The target is XisI, a bacterial protein, and its partner here is a 92-residue minibinder.

Target sequence: MDKVAKYKSIVRQITIETGKLGERPDDQVKSQIILDDERGHYLLYFNGWRGSKRTYGCYLHIDVNNDGKVWVHYDGTDLRIAEQLVELSIPKSDIVLGFISPIRREDTGFAIS

Starting binder sequence: GPSYTFDIEELKKGPVLEPFQAGGNPFLLRPKLTEDGVKIRLTISDENKRLPLVTVSEEQFQEFYKKLMEMEEKDASKEEVVKAYEELVKAN

Co-folded model of the target and the binder:
């Protein structure tokens, strides 16, 4: 299994596991798990209505690019998703914190790009 | 006004991610049942800003959850939501 395929498998697993934590029994607002293995896009959305209030939006977005970099574009949780990726053997040098501005990435210990 | 309650039985299965939105800001509440009460953290999702952890009683949790849902319904500001959470943290 090449590096990109390995990273996709890891990110896919994390995305599914995290998406399950957003599931509720009353099902008014769904946790939708969106997996595009071909293009390397892994997203979680909340989608629904609580009464008259629309609840819609991304709460996790990770890309696995063909250059072997894993981009955490959005992490709206407190689960420290990038650290979990490291624990699952993706080196920090292959992870980019996309939600941090490029100039500030130099101080994170993760990849800049 | 409407009555909002959280299903505490869900927390016996593990922690959950509960979304809400107020003033154009997405938030996540992460409650977890512990021996000492309900441990919670509020996160401002689009800022990746995790507010302090706090442990509260089930009664306090239900009152705070109701307050959050009322603030969502009336589209309260981010500042109002954060202040309410900080007051809960200070009280515990």
């Amino acid at each position: 299994m090449d590096k990109v395929a390995k990273y996709k498998s890891i990110v896919r697993q994390i995305t599914i596991e995290t998406g399950k934590l957003g599931e509720r029994p009353d099902d008014q607002v769904k946790s939708q798990i969106i997996l595009d293995d071909e293009r390397g896009h892994y997203l979680l959305y909340f989608n629904g209505w609580r009464g008259s209030k629309r609840t819609y939006g991304c709460y996790l977005h990770i890309d696995v690019n063909n250059d072997g970099k894993v981009w955490v574009h959005y992490d709206g949780t407190d689960l420290r998703i990038a650290e979990q990726l490291v624990e699952l053997s993706i080196p920090k040098s292959d992870i980019v914190l996309g939600f941090i501005s490029p100039i500030r990435r130099e101080d994170t210990g993760f990849a800049i790009s | 006004g409407p009555s909002y309650t959280f299903d505490i039985e869900e927390l016996k299965k593990g922690p959950v991610l509960e979304p809400f939105q107020a003033g154009g800001n997405p938030f996540l509440l992460r409650p977890k049942l512990t021996e000492d009460g309900v441990k919670i953290r509020l996160t401002i999702s689009d800022e990746n800003k995790r507010l302090p952890l706090v442990t509260v009683s089930e009664e306090q949790f239900q009152e705070f959850y109701k307050k959050l849902m009322e603030m969502e319904e009336k589209d309260a500001s981010k500042e109002e939501v954060v202040k309410a959470y900080e007051e809960l943290v200070k009280a515990n």

The site on XisI combines nonpolar side chains (L21, F46), basic ones (R24, R50, K53) and a stretch from Y74 to R80 that includes the acidic D78. All structures and outcomes here are computed, and none has been checked by experiment. Each design makes one or more swaps in the working design, meaning the best binder so far.

When L17K is introduced into the starting binder, predicted binding declines sharply. The leucine lies against target L21 and L79 and shares a backbone hydrogen bond with L21. With lysine, the binder cannot be placed reliably, perhaps because a charge is costly to bury among nonpolar neighbours.

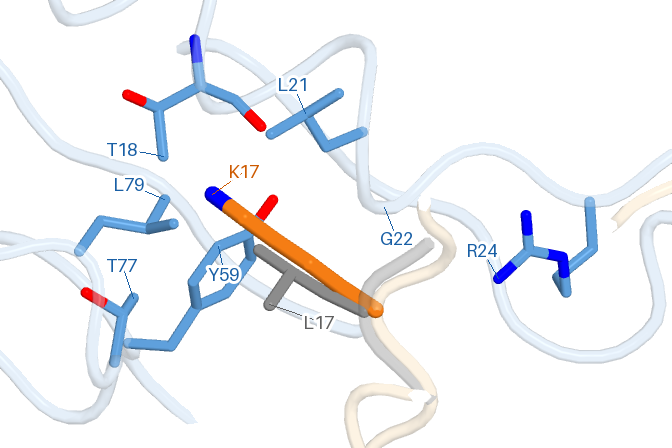
L17K overlaid on the earlier pose near target L21, Y59 and L79, with the old side chain gray, the new one orange and target residues blue. Dashes in these pictures mark polar contacts in a single prediction; some don't hold up in repeat predictions, and the text doesn't count them.

S3E is predicted to make the binder superior to the working design, and it is kept. Neither side chain at this loop position touches XisI consistently. Binder D46 gains a hydrogen bond to target Y74, but the contacts do not show how the two changes connect.

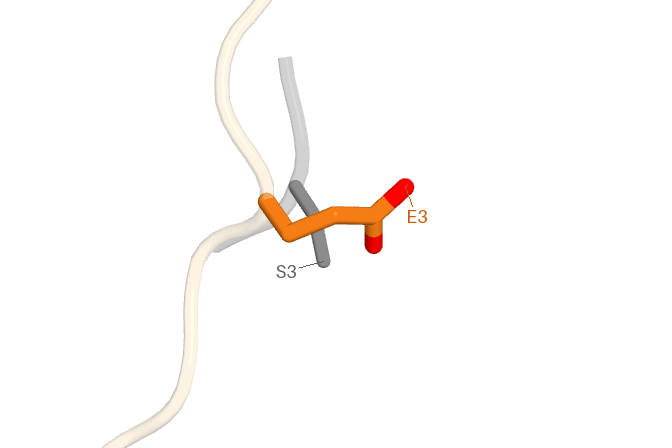
S3E, with no target residue near enough to draw.

The E18G swap decreases the binder's modelled affinity. In the first strand, the glutamate forms salt bridges with target R24 and R50, whereas glycine offers only a backbone hydrogen bond to R24. The binder shifts, its L17 leaves target L21, and its R30 loses a salt bridge to target D78. The glutamate therefore seems to help position the whole binder.

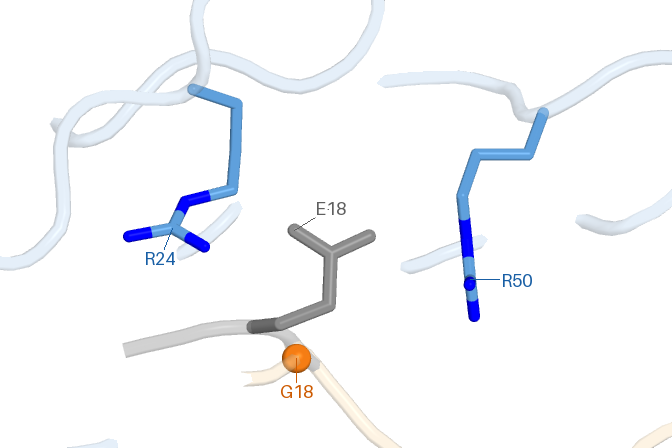
E18G beside target R24 and R50.

When E18K, R41K, D46N and E72G enter together, predicted binding falls steeply. Binder E18 and E72 had paired with target arginines, R41 with target D78, and D46 had hydrogen bonded to target Y74. No dependable arrangement remains. Reversing a charge beside two arginines is a plausible cause, though the swaps cannot be judged separately.

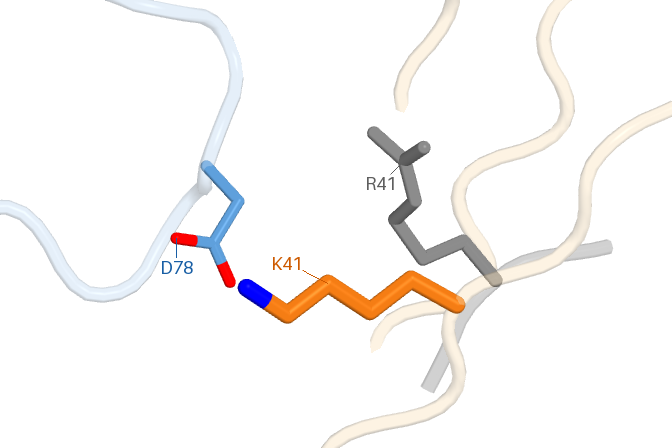
R41K beside target D78.

Together, P15V, L17Y, E18F and P19F make a binder predicted to be far inferior to the working design. The tyrosine reaches further across the target, to G22, Y59, T77 and L79, but binder positions 18 and 41 lose their salt bridges. Added nonpolar contact apparently does not make up for what is disturbed.

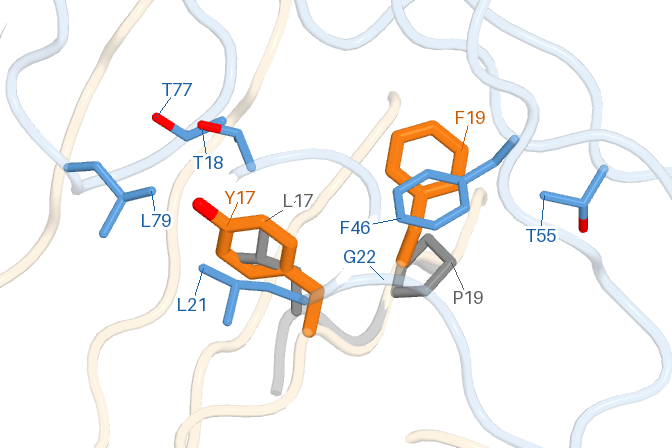
L17Y and P19F among target L21, F46, T55 and L79.

The combination of L17I, Q21F, R30T and E73Q greatly decreases computed affinity. The isoleucine and phenylalanine touch more of the target, but threonine cannot keep the salt bridge to target D78. Binder S45 and D46 also lose hydrogen bonds to target G76 and Y74, respectively. These polar losses may outweigh the new packing.

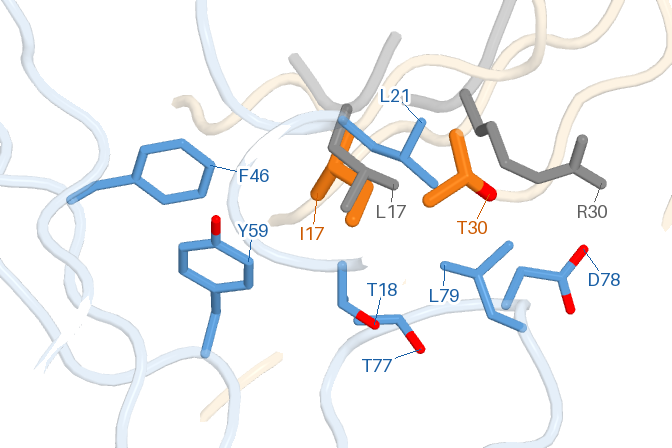
L17I and R30T with target L21, F46 and D78.

With P19W alone, modelled binding declines sharply. The first-strand proline rests against target F46 and T55. Tryptophan keeps those contacts and extends to G57, C58 and Y59, while binder D46 and N48 lose hydrogen bonds to target Y74 and D75. The large ring may keep the rest of the interface from seating well.

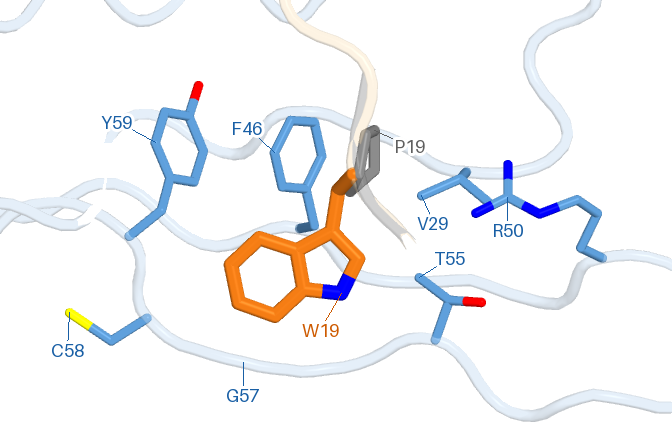
P19W among target F46, T55, G57, C58 and Y59.

D46W is expected to leave the binder far weaker than the working design. This loop residue keeps its backbone hydrogen bond to target Y74 but loses the side-chain one, and neighbouring binder S45 comes away from target G76. A short hydrogen-bond acceptor seems to suit the loop better than a bulky ring.

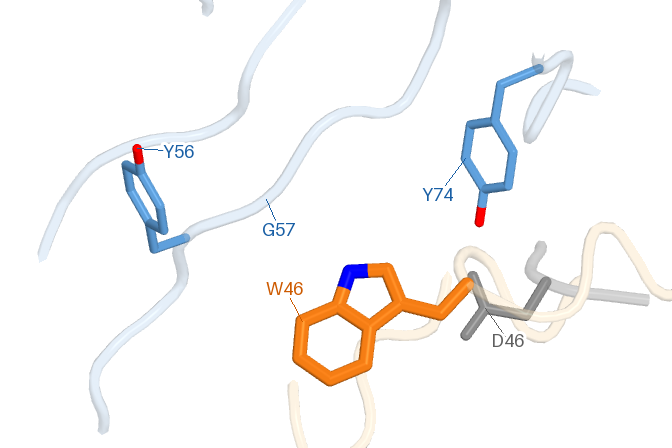
D46W near target Y56, G57 and Y74.

Within the binder, R50N greatly decreases predicted affinity. The binder's own R50, in the fourth strand, lies along target D78 and R80, despite sharing the latter's charge. With asparagine, the binder's placement becomes uncertain, suggesting that a large side chain's contact is worth more than relief from repulsion.

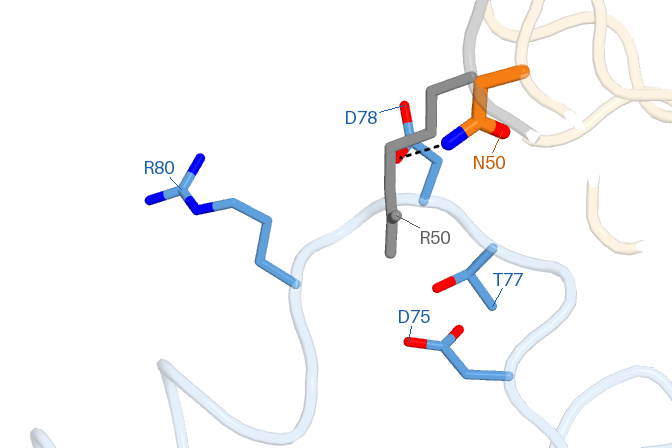
Binder R50N near target T77, D78 and R80.

When F20I is introduced, predicted binding improves, and the swap joins S3E in the working design. The first-strand phenylalanine only grazes target R50, and isoleucine makes no lasting contact, so the contacts leave this gain unexplained.

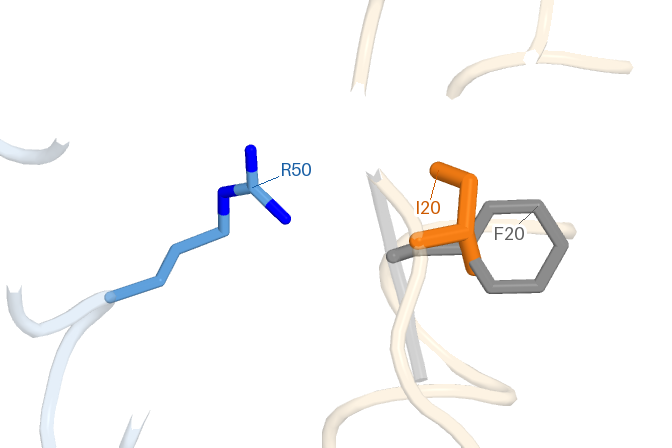
F20I near target R50.

T43V makes the binder inferior to the working design in modelled binding. The third-strand threonine sits at the fringe of target G76, T77 and D78, and valine settles against the latter two. As the side chains are similar in size, this polar loop may prefer a hydroxyl to a methyl group.

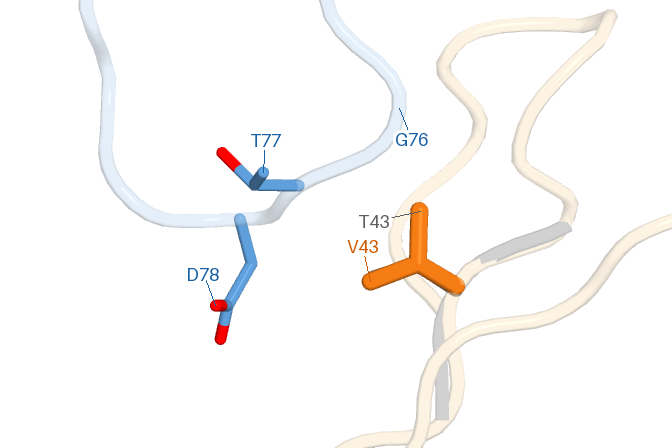
T43V facing target G76, T77 and D78.

The K49R swap leaves computed affinity about the same and is not kept. Neither basic side chain engages the target steadily from this fourth-strand position. Binder L28 and N48 lose contact with target Y59 and F99, respectively, at little apparent cost.

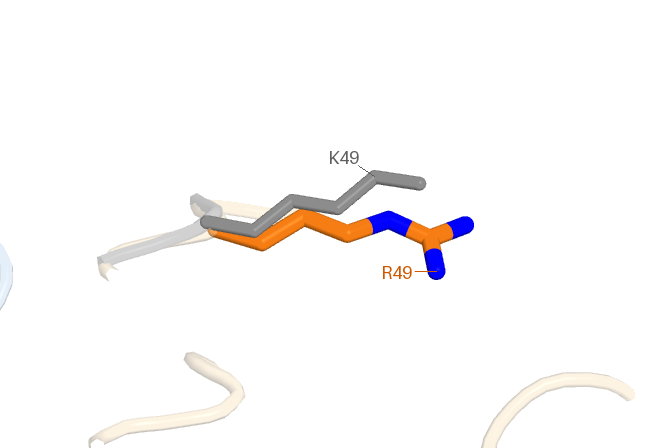
K49R, with no target residue close enough to show.

When L17G, P19F, T34I and S45R are combined, predicted binding drops steeply. Binder T34 had no regular partner, but L17 had met target L21, P19 had met F46 and T55, and S45 had hydrogen bonded to G76. The new design finds no reliable placement, and no single swap can be blamed.

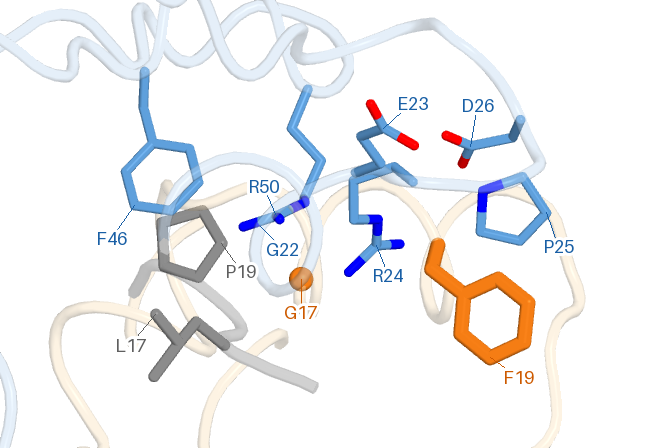
P19F and L17G overlaid on the earlier pose, near target G22, R24, F46 and R50.

E18Y is predicted to bind less well than the working design. Tyrosine lies against target R24 and R50 and hydrogen bonds to R50, but both salt bridges are gone. Taken with the glycine result, this suggests that the negative charge itself matters.

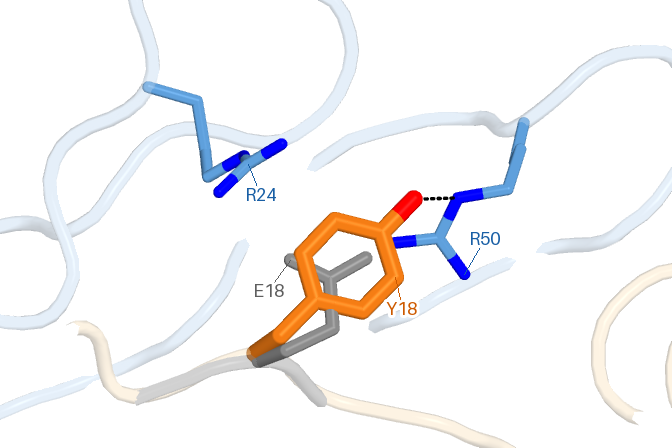
E18Y with target R24 and R50.

The swaps L17R, E18F, S45N and N48D greatly decrease modelled affinity. The original residues had engaged target L21, the R24 and R50 pair, G76 and D75, and the altered binder cannot be positioned with confidence. This echoes the earlier single swaps at binder positions 17 and 18, though the other two may contribute.

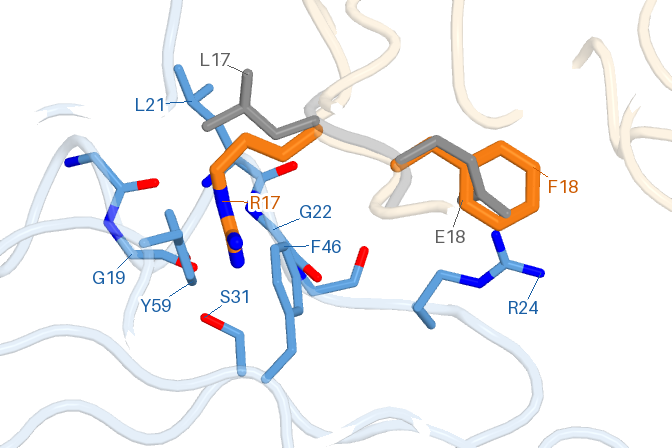
L17R and E18F overlaid on the earlier pose, near target L21, R24, F46 and Y59.

When P26Q, P31I, R50W and K90A are introduced, predicted binding improves, and all four are kept. In the second strand, proline had only brushed target Y74, while glutamine hydrogen bonds to it and to the backbone of target C58. Tryptophan preserves contact with target D78 and R80, removes the repulsion from R80 and adds a hydrogen bond to the backbone of target T77. Binder positions 31 and 90 have no steady contact before or after. The glutamine and tryptophan are thus plausible contributors, but neither is tested alone.

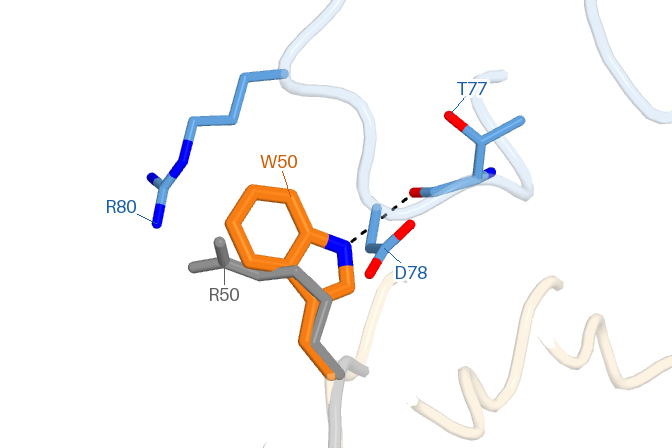
Binder R50W against target T77, D78 and R80.

This design is the best overall. It carries S3E, F20I, P26Q, P31I, R50W and K90A, has a confidently modelled interface, and is predicted to bind far better than the start.

Final binder sequence: GPEYTFDIEELKKGPVLEPIQAGGNQFLLRIKLTEDGVKIRLTISDENKWLPLVTVSEEQFQEFYKKLMEMEEKDASKEEVVKAYEELVAAN

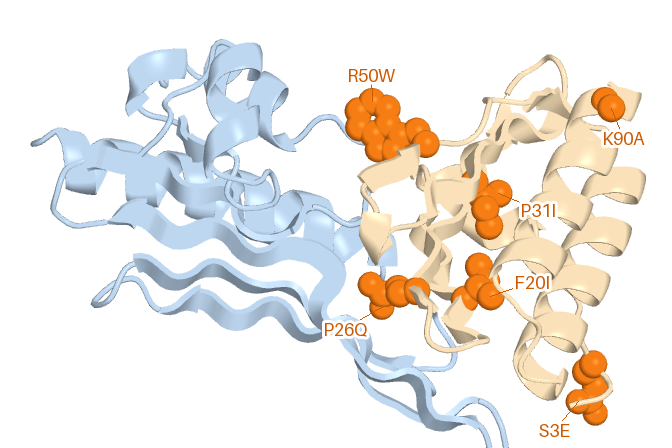
The final complex, with XisI pale blue, the binder pale orange and side chains that differ from the start as orange spheres.

Against XisI, the predictions favor a first strand with leucine at binder position 17 against target L21, an acid at 18 to pair with target R24 and R50, and a compact proline at 19 against target F46 and T55. Binder L28 adds nonpolar contact, R30 and R41 pair with target D78, and binder E72 and D75 pair with target R50 and K53, although none of these is probed alone.

Along target Y74 to G76, the favored designs keep small hydrogen-bonding residues at binder positions 45, 46 and 48. The best also has glutamine at 26 and a large, uncharged side chain at 50. The predictions argue against a positive charge at 17, losing the acid at 18, bulky rings at 19 or 46, valine at 43 and a short side chain at 50, and more broadly against trading salt bridges and hydrogen bonds for extra nonpolar contact.